Designing a minibinder against a DsrE family protein

The site on this DsrE family protein from Gammaproteobacteria poses a mixed chemical problem. Aromatic and aliphatic side chains from a helix lie beside a stretch of β-strand, with charged residues around them. A binder has to cover the greasy surface while leaving the polar groups with either partners or water. Every structure here is a computer model, and the effects on binding are predictions from evaluating those models, not measurements.

Target sequence: MGETLHYHRILLVRARPGSDASLRGQRRVEAWRNEKARMLVFFHGEGVEHADGEPSTAWRRLAGWHGVSLAVCSGSWIRRHDQPPPEPFVLSSLVEFWNVAIDAREVACFGVADDG

Starting binder, 63 residues: SSSDESDVFRRDMKEYRRRWRELMRGGASPEDIVAFLREIIENTGLPEDLVEVLEELIDLLRR

Modelled complex:
Amino acid sequence: MGETLHYHRILLVRARPGSDASLRGQRRVEAWRNEKARMLVFFHGEGVEHADGEPSTAWRRLAGWHGVSLAVCSGSWIRRHDQPPPEPFVLSSLVEFWNVAIDAREVACFGVADDG
Amino acid sequence: SSSDESDVFRRDMKEYRRRWRELMRGGASPEDIVAFLREIIENTGLPEDLVEVLEELIDLLRR
Repeated sequence: MGETLHYHRILLVRARPGSDASLRGQRRVEAWRNEKARMLVFFHGEGVEHADGEPSTAWRRLAGWHGVSLAVCSGSWIRRHDQPPPEPFVLSSLVEFWNVAIDAREVACFGVADDG
Repeated sequence: SSSDESDVFRRDMKEYRRRWRELMRGGASPEDIVAFLREIIENTGLPEDLVEVLEELIDLLRR
């Protein structure tokens, strides 16, 4: 059993790769890195595709700093993929997500409701 | 639309944080966790994406 992690910032990404919302999420991570606050980027639903293939490149670059953790919703991932996500993405449960999100200073959401 | 609504939401989240910690510390049943999550969804103005995640968690806990 590991210790409970504390994150100042949580970024919930449910928007697909290449969407305007996902790009805004990446810019938010860049801004939060300037604050030197530990952050968790949690990918859910369609957002788990950010960890698959070429879309993962930008996120891996952002996670070059140890304060950026990348987690993928295990349920969302397993429904879509047979292999584990590549490093540095890690599978995480919704309970684990909520446990850290409720204690965070800020939770920023980048979702799908952008059909204009 | 900003300061007053934000202050109330923040106070409500502090109490919810305390109650969540009590539930996790006390070994709460899935039913207790579901009831808590529903209360938060009904009584707070959480972002829609976060509500969707919590509803999926509720569905998993009820299985």

At the start, the binder's first two helices meet target Trp98 and Ile102, chiefly through Trp20, Phe36, Leu37 and Ile40. Its third helix runs past target Arg14, Leu12, Phe97 and Leu94. Each trial is built on the running best and compared with it, and substitutions always refer to the binder.

Trial 1. R17A/M24G is predicted to leave binding about the same. Binder Arg17, in the first helix, hydrogen-bonds to the backbone of target Ile102; alanine gives up that bond but still touches the residue. Binder Met24 only grazes target Asn99, so glycine has little to lose. The binder's N-terminal segment also picks up contacts along a target strand. The starting design remains the running best.

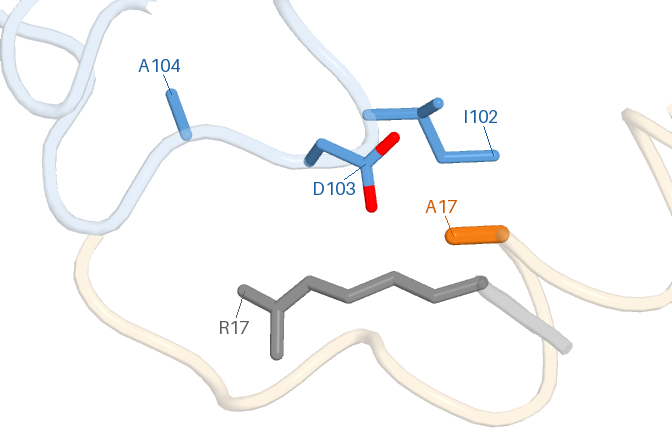
R17A beside target Ile102, Asp103 and Ala104, with the old side chain gray, the new one orange and target residues blue. These views use one predicted model apiece and draw its polar contacts as dashes; the text goes by what most predictions agree on, which may be fewer bonds.

Trial 2. L37M/I40P is predicted to weaken binding sharply. Both positions lie in the binder's second helix and rest against target Trp98, which the replacements scarcely reach. Binder Phe36 also leaves target Ile102. Proline cannot donate a helical backbone hydrogen bond and may distort the helix, though its effect cannot be separated from the methionine's.

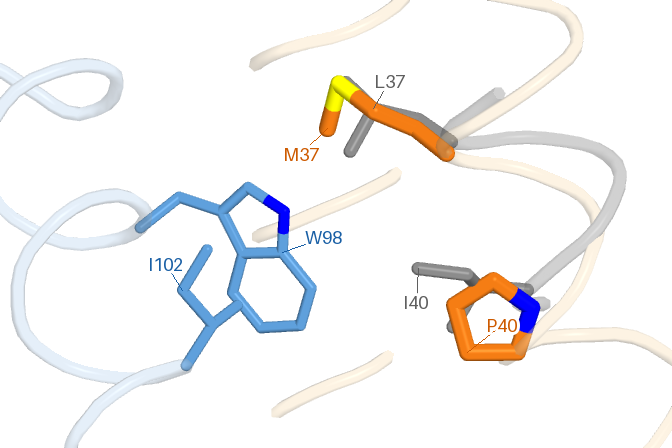
L37M and I40P with target Trp98 and Ile102.

Trial 3. W20I/L50Y/V53N is predicted to be severely damaging. The variant has no reliable modelled placement, so only the old contacts can guide us. Binder Trp20 covers target Trp98 and Ile102 and hydrogen-bonds to Asn99, while binder Leu50 and Val53 share target Leu12 and Phe97. Losing the indole while introducing a bulky phenol and a polar amide plausibly spoils this nonpolar fit.

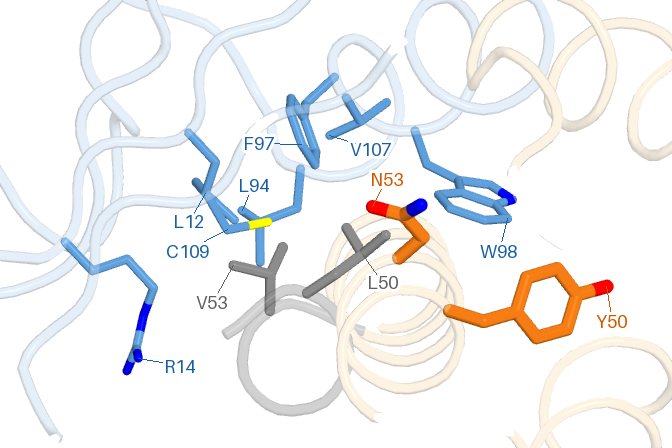
L50Y and V53N, laid onto the earlier design's pose, near target Leu12, Phe97 and Trp98.

Trial 4. For M13I/E52D/L54F, the prediction is much weaker binding. Locally things look reasonable: binder Ile13 reaches target Trp98 as well as Ile102, binder Asp52 forms a salt bridge with target Arg14, and binder Phe54 stays against target Trp98. However, binder Leu50 loses target Trp98 and binder Phe36 loses target Ile102. The new shapes may displace their neighbours, but the contacts do not fully explain so large a drop.

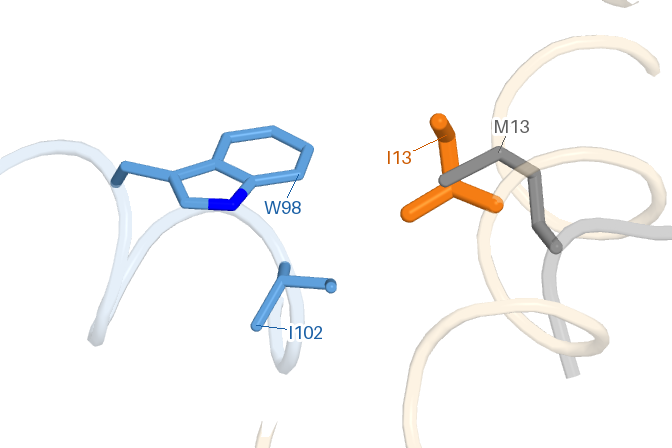
M13I with target Trp98 and Ile102.

Trial 5. L37F/L50M is predicted to weaken binding. Binder Phe37 still meets target Trp98, and binder Met50 keeps target Phe97 and Trp98 but no longer touches Leu12. Binder Phe36 again parts from target Ile102. Both substitutions are hydrophobic, which suggests that shape matters here as well as greasiness.

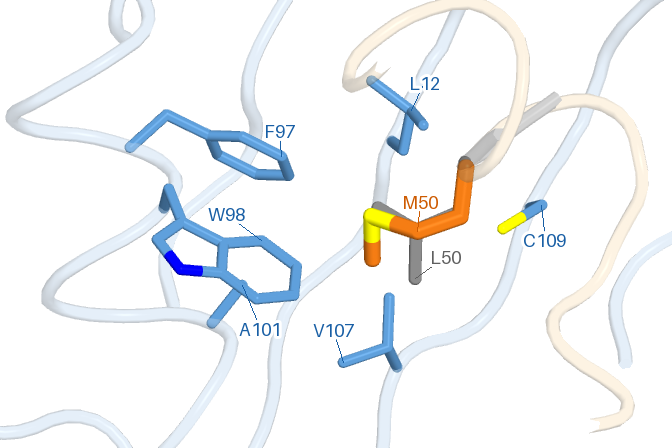
L50M among target Leu12, Phe97 and Trp98.

Trial 6. R17F/W20R/F36E is predicted to be highly damaging. Binder Phe17 stays against target Ile102, without the backbone hydrogen bond. Binder Arg20 hardly reaches target Trp98 and lacks the tryptophan's bond to Asn99, while binder Glu36 makes no lasting contact. Exchanging aromatic rings for charges probably leaves the target's nonpolar surface poorly covered.

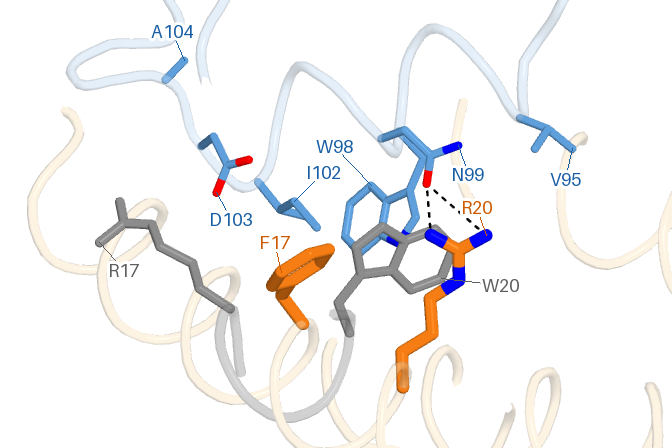
R17F and W20R near target Trp98, Asn99 and Ile102.

Trial 7. With M13R/L50I/V53L, binding is predicted to weaken. Binder Arg13 gains a hydrogen bond to the backbone of target Ala104, but binder Arg17 loses its own to target Ile102. In the third helix, Ile50 trades target Trp98 for Cys109, and Leu53 trades target His44 for Leu94. Even these conservative changes redistribute the packing, possibly at a cost.

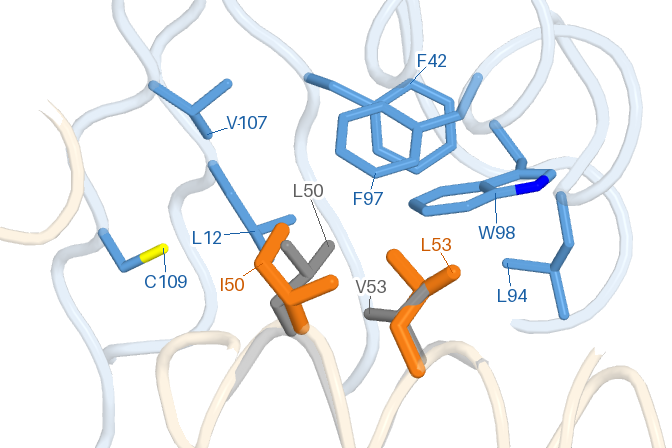
L50I and V53L with target Leu12, Leu94, Phe97 and Trp98.

Trial 8. R21N/E56D is predicted to be tolerated, with no clear gain. Binder Asn21 drops the salt bridge to target Asp103, which binder Arg17 takes over. The shorter binder Asp56 loses its bridge to target Arg79 but still hydrogen-bonds to His44. These particular ion pairs seem dispensable, perhaps because water competes for them.

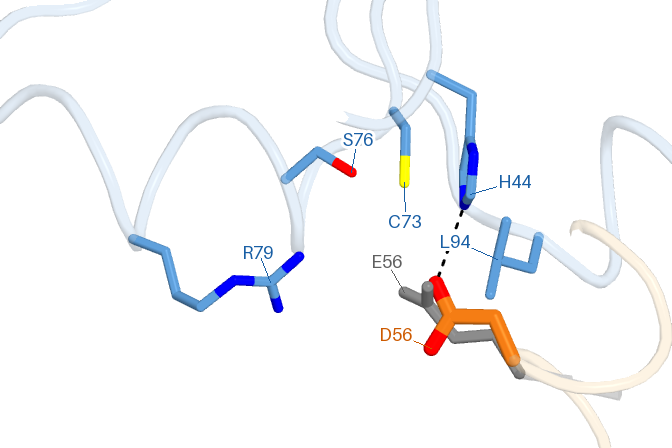
E56D near target His44, Arg79 and Leu94.

Trial 9. R17L/E52D is also predicted to be tolerated. Binder Leu17 lies against target Ile102 and Asp103 without the backbone hydrogen bond, and binder Asp52 again pairs with target Arg14. Its presence in this neutral variant points to M13I, L54F or the combination as the trouble in trial 4. The starting design is still the running best.

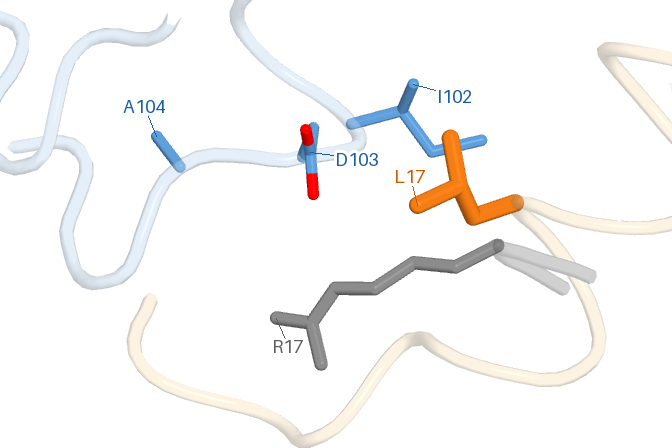
R17L beside target Ile102, Asp103 and Ala104.

Trial 10. Y16L/E52Q/L57Y is predicted to be damaging. Binder position 16 only brushes target Ile102 before and after, and binder Gln52 stays beside target Arg14, now uncharged. Binder Tyr57 keeps the leucine's contacts with target Leu94 and Val95 and adds Trp98. The contacts offer no clear explanation, although the missing charge or the bulkier ring could contribute.

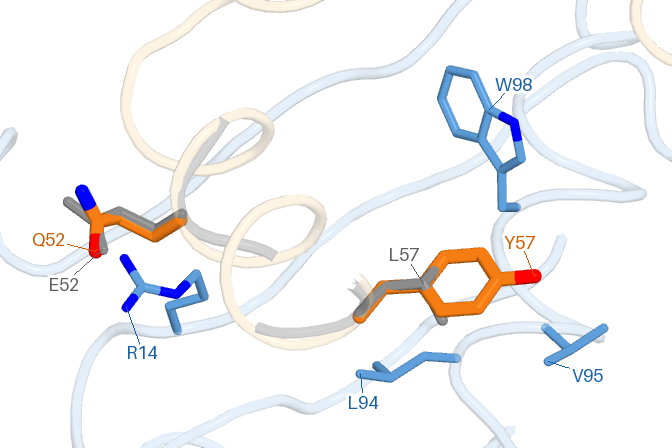
E52Q and L57Y with target Arg14, Leu94, Val95 and Trp98.

Trial 11. D7V/R21H/D49Q is predicted to strengthen binding and becomes the running best. Binder Asp7 has no stable partner, whereas Val7 forms a backbone hydrogen bond with target Val107, and binder Glu5 pairs likewise with target Cys109. Valine favors β-structure, so it may help the N-terminal segment extend the target's sheet. Binder His21 replaces the salt bridge to target Asp103 with a hydrogen bond. Binder Gln49 does the same at target Arg14, while losing the bond to Gly111. No substitution can be credited alone.

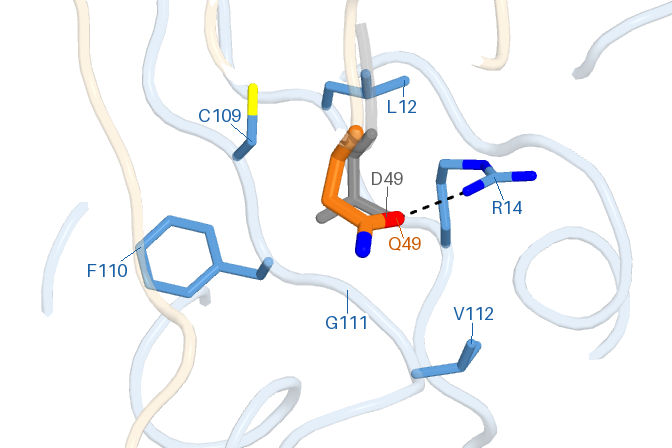
D49Q near target Arg14, Cys109 and Gly111.

Trial 12. D4E/D12G/E48P is predicted to make little difference. Binder positions 12 and 48 stay clear of the target, and proline is generally easier to accommodate at the start of a helix, as here, than further along. Binder Asp4 touches target Phe110 and forms a salt bridge with Arg24, yet Glu4 holds neither contact. The contacts do not explain why that costs so little, and the variant is not kept.

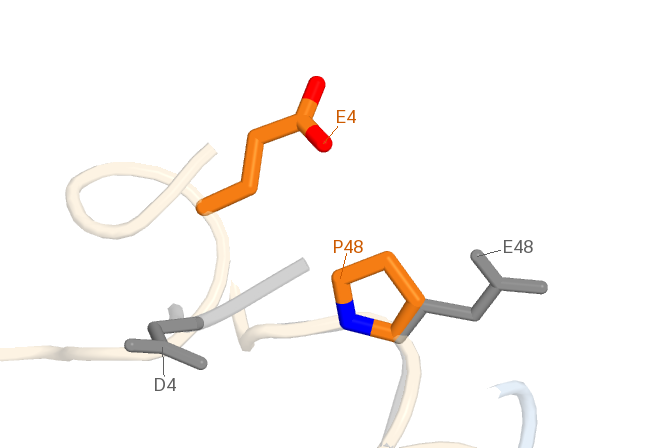
D4E and E48P, with the old binder laid onto the new pose and no target residue close enough to draw.

Trial 13. H21Y/M24L/E52Y is predicted to weaken binding. Binder Tyr21 loses the histidine's hydrogen bond to target Asp103, and binder Leu24 remains marginal. Binder Tyr52 touches target Arg14 and Ala113 but carries no charge. Binder Met13 also lets go of target Ile102. Since trial 8 tolerates losing the contact at position 21, the new bulk or the missing acid seems a likelier cause.

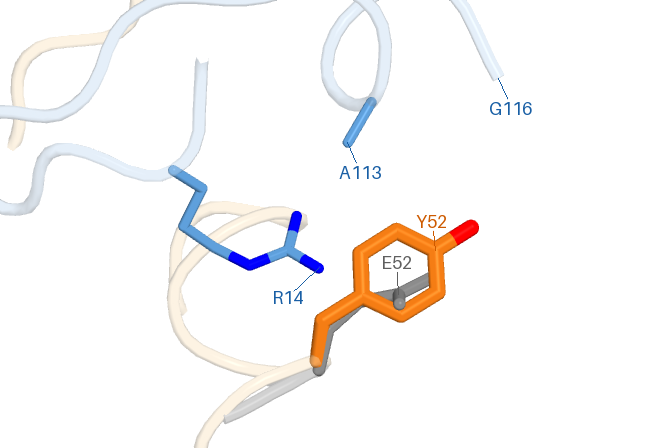
E52Y with target Arg14 and Ala113.

Trial 14. E5R/E52A/L57R is predicted to weaken binding greatly. Binder Arg5 preserves the backbone pairing with target Cys109, but binder Ala52 almost loses target Arg14. Binder Arg57 brings a charge against nonpolar target Leu94 and Val95, and binder Leu50 loses target Leu12. All three substitutions make the binder more positive, which probably suits this arginine-bordered site poorly.

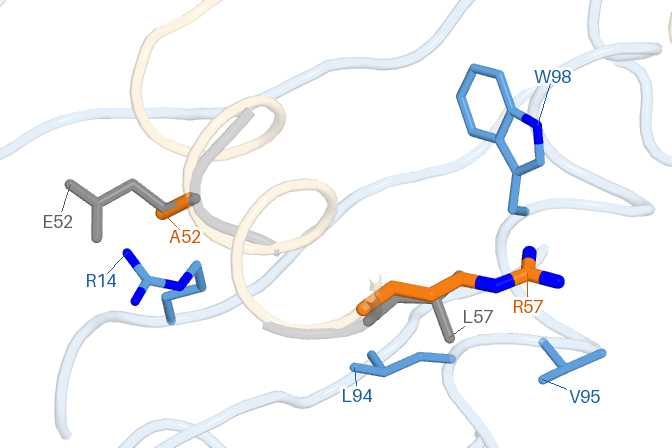
E52A and L57R near target Arg14, Leu94 and Val95.

Trial 15. S3D/D4E is predicted to be advantageous and becomes the running best. Binder Ser3 only skims the target, whereas Asp3 touches target Ala21, forms a salt bridge with Arg24 and pairs its backbone with Gly111. Binder Glu4 keeps target Phe110 and Arg24 and now also bridges to Arg28. D4E brings no gain in the company it keeps in trial 12, so Asp3 may anchor the strand's tip and position the longer glutamate.

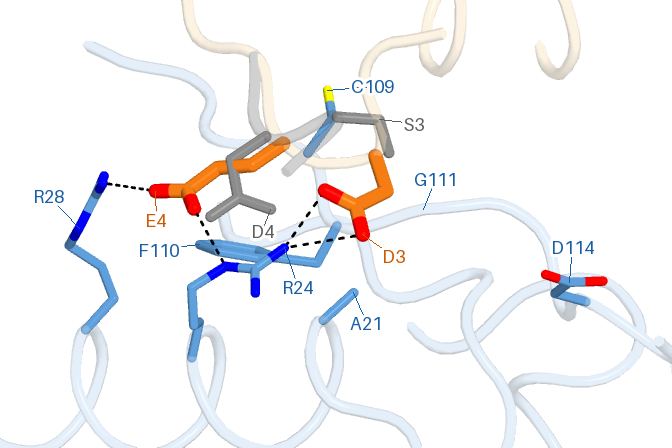
S3D and D4E with target Ala21, Arg24, Arg28, Phe110 and Gly111.

Trial 16. E4A/E52Y/L54E is predicted to be very damaging. Binder Ala4 cannot bridge to target Arg24 and Arg28, and neighbouring Asp3 loses target Ala21 and Gly111. Binder Tyr52 drifts from target Arg14, and binder Glu54 abandons the leucine's contact with target Trp98. Charge pairing and nonpolar cover are lost together, so their shares are unknown.

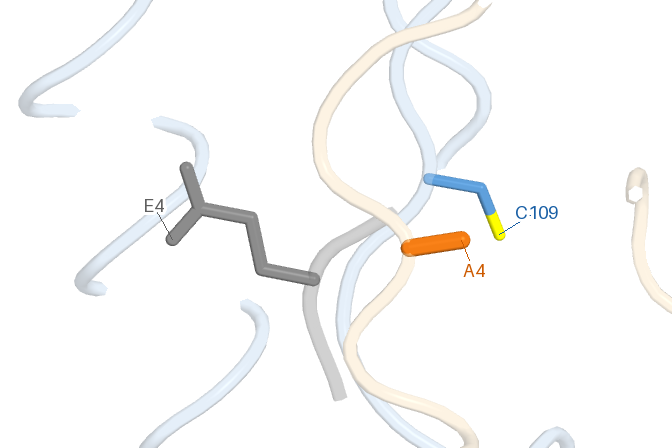
E4A near target Cys109, with the old binder laid onto the new pose.

The overall best is the design from trial 15, carrying S3D/D4E/D7V/R21H/D49Q. It has a confidently modelled interface and is predicted to bind more strongly than the start.

Final binder: SSDEESVVFRRDMKEYRRRWHELMRGGASPEDIVAFLREIIENTGLPEQLVEVLEELIDLLRR

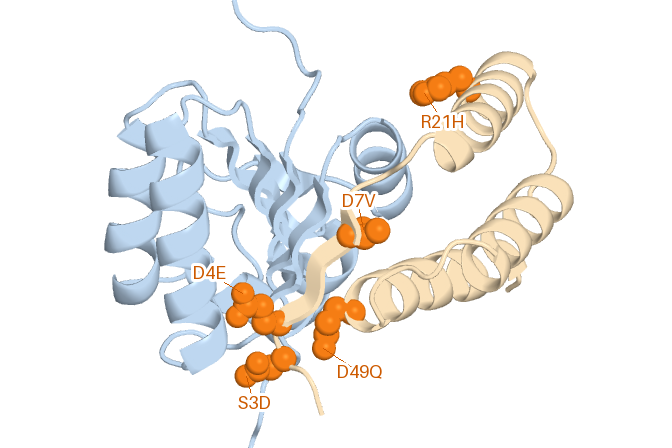
The final complex, with the target pale blue, the binder pale orange and side chains that differ from the start as orange spheres.

The predictions favor a closely fitted nonpolar core: binder Trp20, Phe36, Leu37, Ile40 and Leu54 over target Trp98 and Ile102, with Met13 alongside, and binder Leu50, Val53 and Leu57 against target Leu12, Phe97, Leu94 and Val95. Every variant altering these binder positions fares worse, though always with several substitutions at once.

Beside that core, they favor an N-terminal binder strand, with valine at position 7, pairing along target Arg105 to Gly111, and acids at binder positions 3 and 4 facing target Arg24 and Arg28. An acid at binder position 52, near target Arg14, also looks worth keeping. Binder positions 17 and 21 accept some variety, and neutral hydrogen-bonding side chains serve at 21 and 49. The predictions argue against putting charges, proline or extra bulk in the core, and against making the binder more positive near the target's arginines.